Target, the ATP-cone domain of the transcriptional repressor NrdR from Fusobacterium nucleatum subsp. nucleatum: IYVVKKDNRRVKYDREKLLRGLTFATAKRNVSREELDKIITDIERSLQNSLISEISSKDLGEKVLEKLRELDQVAYVRFASVYKEFDDIKS

Starting antibody Fv: VH: QVQLQQSGPRLVRPSQTLSLTCAISGDSISNEIYAWSWIRQSPSRGLEWLGRTGYFFEWWNDYAVSVKSRITVNPDTSRNQFTLQLNSVTPEDTALYYCARLDRVEHAFDIWGQGTLVTVSS VL: QSALTQPASVSGSPGQSITISCTGTSSGGVYIQVVSWYQQHPDKAPKVLLYEVSKRASGVSSRFSGSKSGNTASLTISGLQAEDQADYHCSSYGSGFKIVFGGGTKLTVL

Computed backbone of the complex, before any changes:
Amino acid sequence: IYVVKKDNRRVKYDREKLLRGLTFATAKRNVSREELDKIITDIERSLQNSLISEISSKDLGEKVLEKLRELDQVAYVRFASVYKEFDDIKS
Amino acid sequence: QVQLQQSGPRLVRPSQTLSLTCAISGDSISNEIYAWSWIRQSPSRGLEWLGRTGYFFEWWNDYAVSVKSRITVNPDTSRNQFTLQLNSVTPEDTALYYCARLDRVEHAFDIWGQGTLVTVSS
Amino acid sequence: QSALTQPASVSGSPGQSITISCTGTSSGGVYIQVVSWYQQHPDKAPKVLLYEVSKRASGVSSRFSGSKSGNTASLTISGLQAEDQADYHCSSYGSGFKIVFGGGTKLTVL
């Protein structure tokens, strides 16, 4: 499972990087570790079920933002500032 | 106690590159909580965010659309400082330039440099 | 034109309360829930007062308070004092998660 960046570099999907970004975004917010783990698990299942081996950083970021928007608007904004790929998507 | 100290030339000729340095004391430029920004102020435009650099697993940059084609913000971890380079300046780039630390959890610029007035003129 | 709109000036007398507004434009994509406020005295760098709409930065007097309603954030200064005479700026994220500032408000203490 690879993430394709804006410059077409392929990097291996890193669950721990995503988890750290979500943890940072939800610091001092009313969001449990279980909710974070569920977001990541749901995304991973979606990728596995579609049998895709690659996802753009834009598409991955949008999946995460979609989940965060439902949970907490402040965390949503914080995550966008932490996950570098979003700047490349929205320019 | 965290402080930001600015340095760089105060007069730049049109078409040249404006270069400023911001030295950080009391904190590490690699601290993932913070991003390191350049902001300028002029009577006609007020405060204008130009760009930022930060570290999260790797170094990243984010630039204002208005200057994206001309700006570079570079971290220097060995000197614990970051720089602004703004290419092809015009008199419209005359402004008071600040570096500032952005707290990414609180979404606030909590530490500011002293400011450097840069004049772009022949 | 900025994605955040502030009045150019406000005034008040010592002891009064005043309010400064900061409104996101409909096309600006502003996240008003993370607005921060800055006080700037002449010839000085801005100093953070509030973040996340209503949370006070360390050392900031409880005379400074913040709120939001719809797409407008408000800074309220109660018990106005002469040293409150300054420029006040709001900031947040706008379209593309770019940082934006309001145009600034000059507060005059009469």

The site is largely helical. Target Phe24, Val74, Val77 and Val82 offer nonpolar surface, with basic residues such as Lys17, Arg20 and Arg78 alongside. CDR-H2 of VH lies against target Lys17 to Gly21, CDR-H3 reaches Phe24 and Arg78, and VL covers the stretch from Gln73 to Ser81.

Antibody residues are marked VH or VL, and unmarked residues belong to the target. Numbering runs sequentially along each chain. All structures and binding effects here are computed, and none is measured.

The first mutant carries VH Val105Leu in CDR-H3, where valine contacts Phe24 and forms a backbone hydrogen bond to Arg78. Predicted affinity is higher, and this mutant becomes the template, the design on which further substitutions are made. Leucine keeps both interactions and also rests against Ala27 and Arg78, so its extra reach probably fills the space better. Elsewhere, VH Arg52 and VH Arg104 gain salt bridges to Glu85, while VH Arg104 leaves Val82 and VH Glu106 loses its bridge to Lys28.

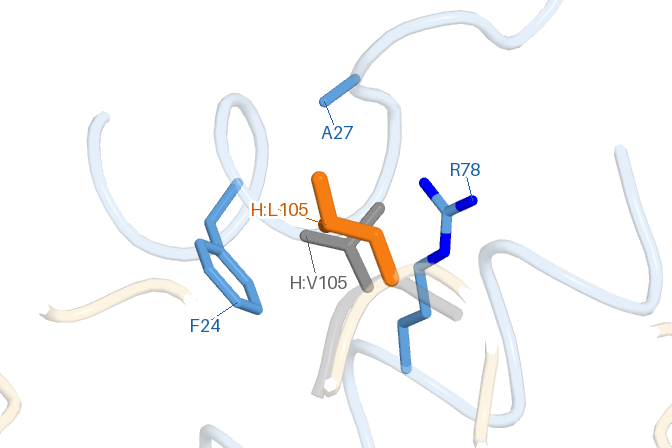
VH Val105Leu beside Phe24, Ala27 and Arg78, with the old side chain gray, the new one orange and target residues blue. The close-ups each come from a single predicted structure, whose polar contacts are dashed; the text follows the consensus of the predictions, so the two can differ.

VH Leu105Asp puts a carboxylate where leucine meets Phe24, Ala27 and Arg78. This is expected to hurt badly. The antibody can no longer be placed reliably on the target, so there are no new contacts to read. The cost of burying a charge against Phe24 and Ala27 likely outweighs any attraction to Arg78.

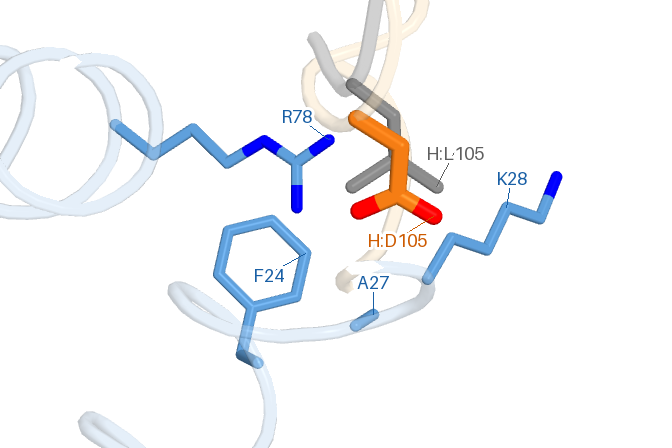
VH Leu105Asp with target Phe24, Ala27, Lys28 and Arg78.

In CDR-L3, VL Phe97Met replaces a ring that touches Val77 and Ala80. The substitution is predicted to be harmless but brings no gain, so the template keeps phenylalanine. Methionine stays on Ala80 and trades Val77 for Ser81 and Lys84, apparently an even exchange for a flexible nonpolar chain.

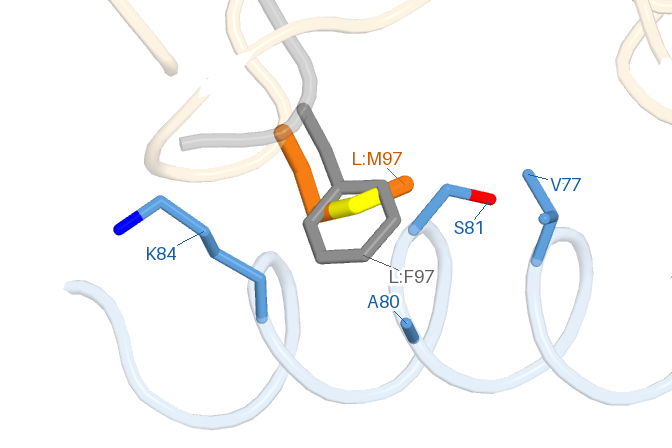
VL Phe97Met with target Val77, Ala80, Ser81 and Lys84.

VH Leu105Ile moves the branch point of the side chain lying against Phe24, Ala27 and Arg78. Predicted affinity is lower, and leucine stays. Isoleucine retains Phe24, Ala27 and the backbone hydrogen bond but no longer nestles against Arg78, although VH Glu106 regains its bridge to Lys28. Since the two residues are isomers, shape seems to matter here as well as hydrophobicity.

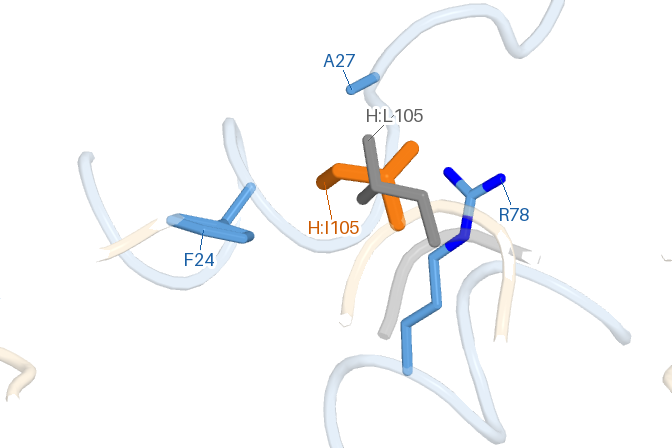
VH Leu105Ile with target Phe24, Ala27 and Arg78.

In CDR-H2, VH Glu58Phe exchanges an acid that contacts Ile89 in the template for an aromatic ring. It is predicted to be harmful. The ring finds no lasting partner on the target, though VL Phe97 picks up Ser81. The mutant probably gives up a charge suited to this basic neighborhood without burying nonpolar surface in return.

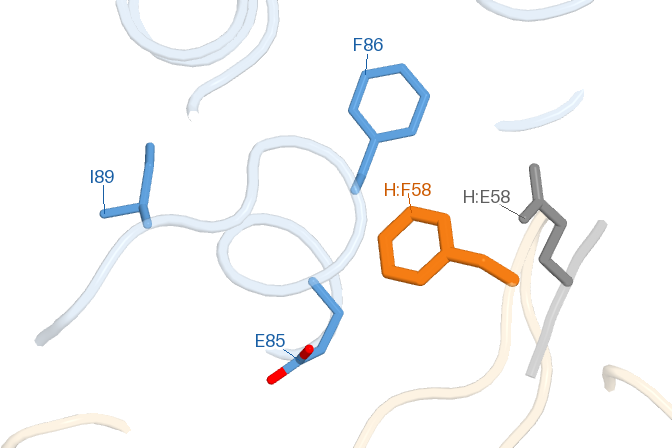
VH Glu58Phe with target Glu85, Phe86 and Ile89.

Next door, VH Phe57Arg replaces a ring that lies along Lys17 and Arg20. Predicted affinity is far lower, and no dependable model of the complex emerges. Repulsion is the likely cause, because the substitution brings a positive charge up to two basic side chains.

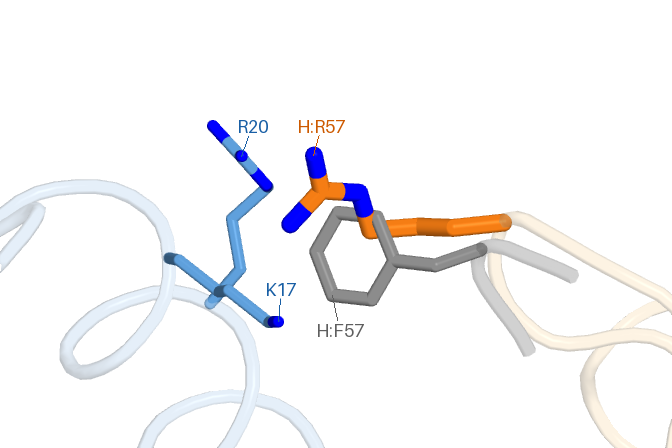
VH Phe57Arg with target Lys17 and Arg20.

VH Trp60Gly removes a CDR-H2 side chain that leans on Glu85. This is expected to help greatly, and the mutant becomes the template. Glycine only grazes Glu85 and Phe86, but its neighbors engage. VH Asn61 forms a backbone-to-backbone hydrogen bond with Glu85, VH Arg52 bonds to the Ser81 backbone, and VH Glu58 makes a salt bridge with Arg9, while VL Phe97 loses Val77. Removing the bulky indole, or freeing the backbone, plausibly lets the loop settle closer to the target.

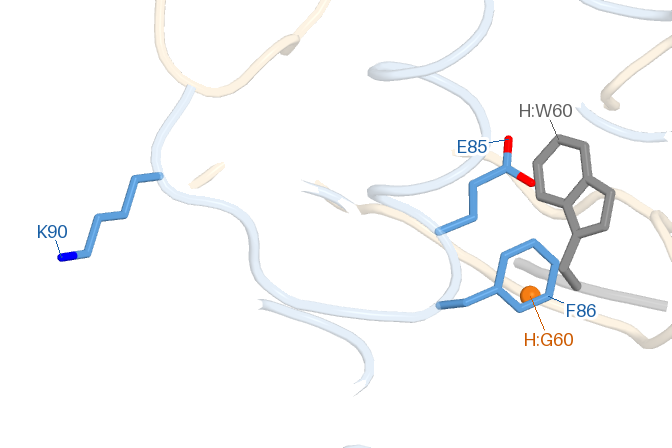
VH Trp60Gly with target Glu85, Phe86 and Lys90.

In CDR-H1, VH Ile33Gly removes a side chain that only brushes Phe24. Predicted affinity is essentially unchanged, and the template stands. Glycine has equally little contact with Phe24, which suggests that this side chain contributes little to the interface.

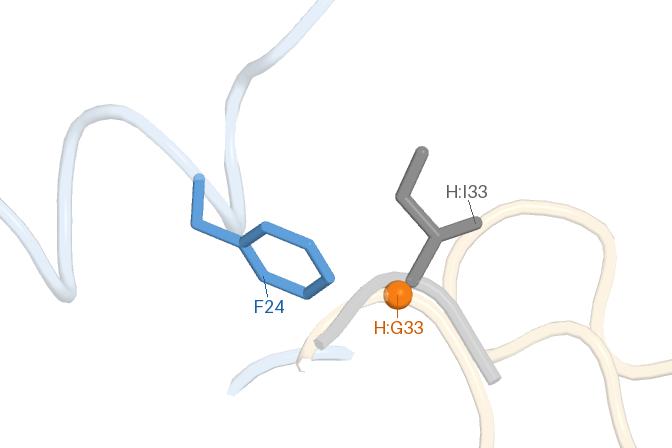
VH Ile33Gly with target Phe24.

VH Asn61Pro alters the residue whose backbone pairs with that of Glu85. The substitution is expected to hurt and is not kept. Proline makes no persistent contact with the target, and VL Phe97 also loses a contact with Ile89. Proline lacks an amide hydrogen and restricts the backbone, and either property could explain the missing hydrogen bond.

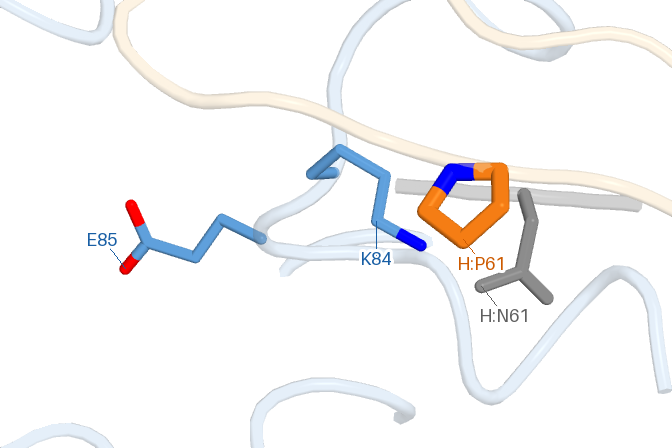
VH Asn61Pro with target Lys84 and Glu85.

Back in CDR-H3, VH His107Leu replaces an imidazole seated against Val77 and Arg78. It is predicted to be helpful and joins the template. Leucine touches the same residues, while VH Asp62 in the framework gains contact with Lys84. An aliphatic side chain may suit Val77 and the hydrocarbon stem of Arg78 better than a polar ring does, though the contacts alone do not show this.

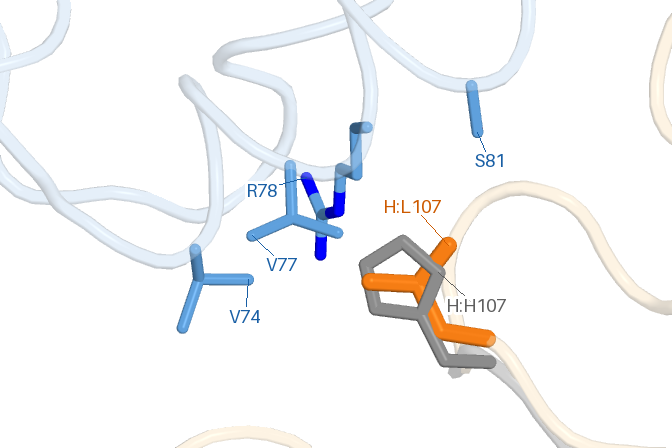
VH His107Leu with target Val74, Val77, Arg78 and Ser81.

In CDR-L1, VL Tyr31Lys swaps a ring that covers Tyr76 and Val77 for a long basic chain. Predicted affinity stays about level, and tyrosine is retained. Lysine holds only Val77, and VH Asp62 loses Lys84. However, VL Val34 now reaches Val77 and VH Arg52 gains a hydrogen bond to Ser81, so gains and losses may cancel.

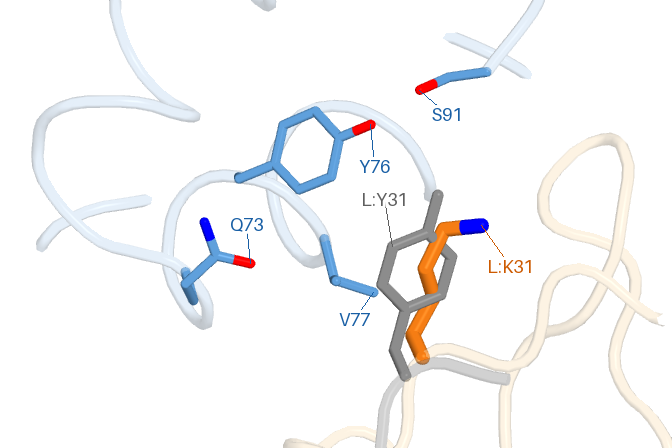
VL Tyr31Lys with target Gln73, Tyr76, Val77 and Ser91.

VL Tyr93Phe takes the hydroxyl off a CDR-L3 ring that contacts Val77 and Ser81. This is expected neither to help nor to hurt, and it is not carried forward. Phenylalanine makes the same contacts, so the ring appears to do the work.

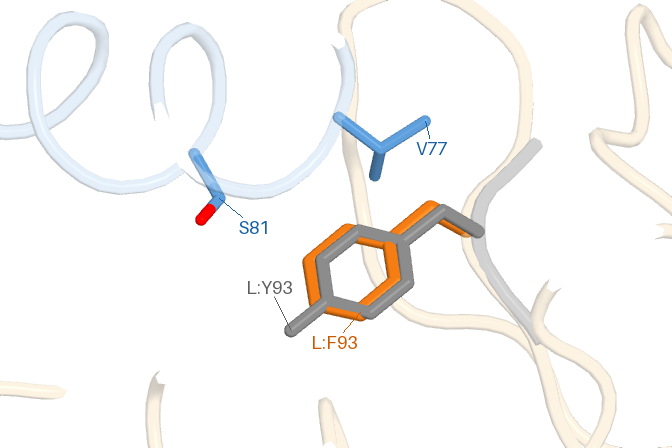
VL Tyr93Phe with target Val77 and Ser81.

VH Phe57Asp places a short acid where the ring meets Lys17 and Arg20. It is predicted to be harmless, with no advantage over the template. Aspartate still touches Lys17 and forms a salt bridge with Arg20. VH Phe56 gains Arg20 and VL Val34 gains Val77, while VH Asp62 loses Lys84. Charge pairing probably compensates for the lost ring, which fits the idea that arginine is repelled here.

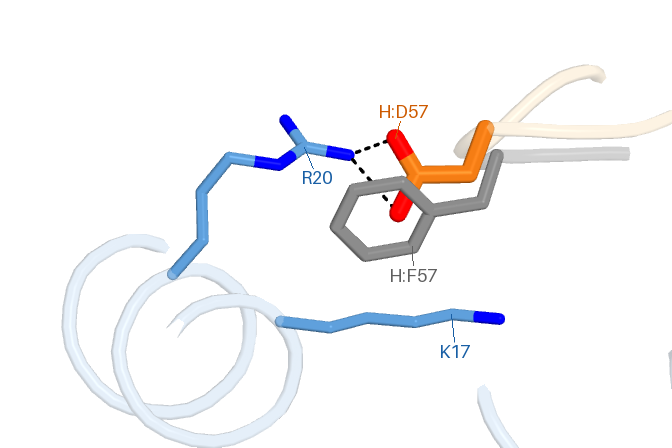
VH Phe57Asp with target Lys17 and Arg20.

VH Phe57Trp enlarges the same ring beside Lys17 and Arg20. Predicted affinity hardly moves, so phenylalanine remains. Tryptophan hydrogen-bonds to the Lys17 backbone and spreads over Lys17, Gly21, Phe79, Tyr83 and Phe86. It gives up Arg20, however, while VH Phe56 loses Phe86 and VH Asp62 loses Lys84. The wider footprint may partly just take over surface from a neighbor.

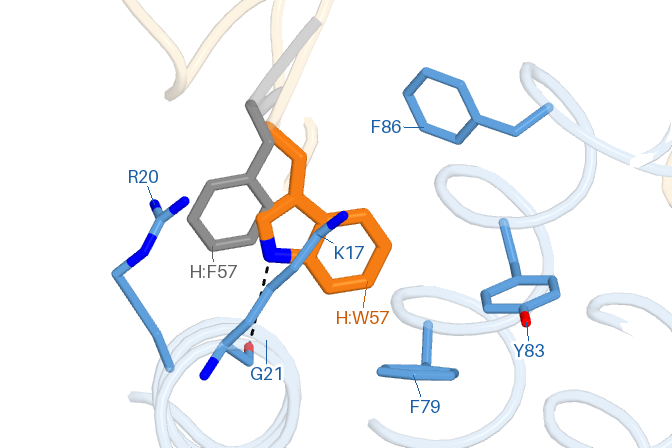
VH Phe57Trp with target Lys17, Arg20, Gly21, Phe79, Tyr83 and Phe86.

VH Ile33Gly is made again, now in the template containing VH Leu107, where the isoleucine still only skims Phe24. The predicted effect is neutral, and the substitution is not adopted. Glycine remains at the fringe of Phe24. Hydrogen bonds appear from VH Arg52 and VL Tyr93 to Ser81, and from the VL Gly96 backbone to Ser91, but the contacts do not explain why these bring no benefit.

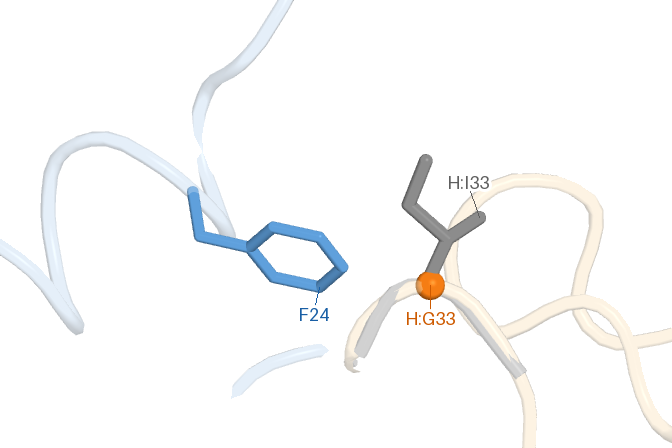
VH Ile33Gly beside target Phe24.

The best design overall combines VH Val105Leu, VH Trp60Gly and VH His107Leu, and its predicted affinity is far higher than that of the starting Fv.

Final sequences: VH: QVQLQQSGPRLVRPSQTLSLTCAISGDSISNEIYAWSWIRQSPSRGLEWLGRTGYFFEWGNDYAVSVKSRITVNPDTSRNQFTLQLNSVTPEDTALYYCARLDRLELAFDIWGQGTLVTVSS VL: QSALTQPASVSGSPGQSITISCTGTSSGGVYIQVVSWYQQHPDKAPKVLLYEVSKRASGVSSRFSGSKSGNTASLTISGLQAEDQADYHCSSYGSGFKIVFGGGTKLTVL

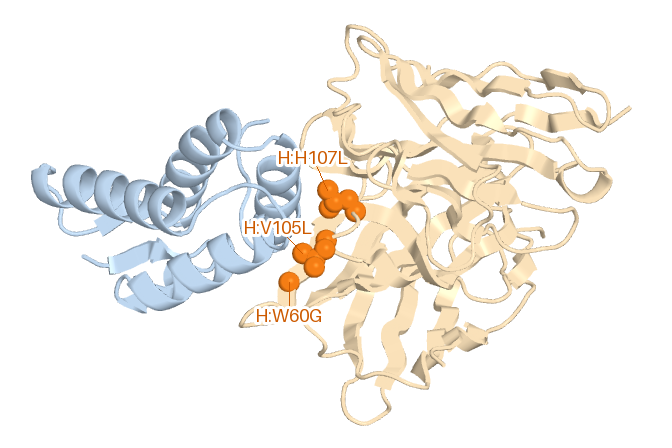
The whole final complex, with the target pale blue, the antibody pale orange and the side chains that differ from the start as orange spheres.

Against this target, the predictions favor aliphatic side chains in CDR-H3: leucine at VH 105 for Phe24, Ala27 and Arg78, and leucine at VH 107 for Val77 and Arg78. In CDR-H2 they favor glycine over tryptophan at VH 60, along with a polar network in which VH Arg52 meets Ser81 and Glu85, VH Glu58 pairs with Lys5 and Arg9, and the VH Asn61 backbone bonds to Glu85.

Other positions allow more freedom. VH 57 accepts an aromatic ring or aspartate opposite Lys17 and Arg20. VH 33 tolerates glycine, VL 31 lysine, VL 93 phenylalanine and VL 97 methionine, each tried singly and none with a predicted gain. The predictions weigh most heavily against aspartate at VH 105 and arginine at VH 57, and they also disfavor isoleucine at VH 105, phenylalanine at VH 58 and proline at VH 61.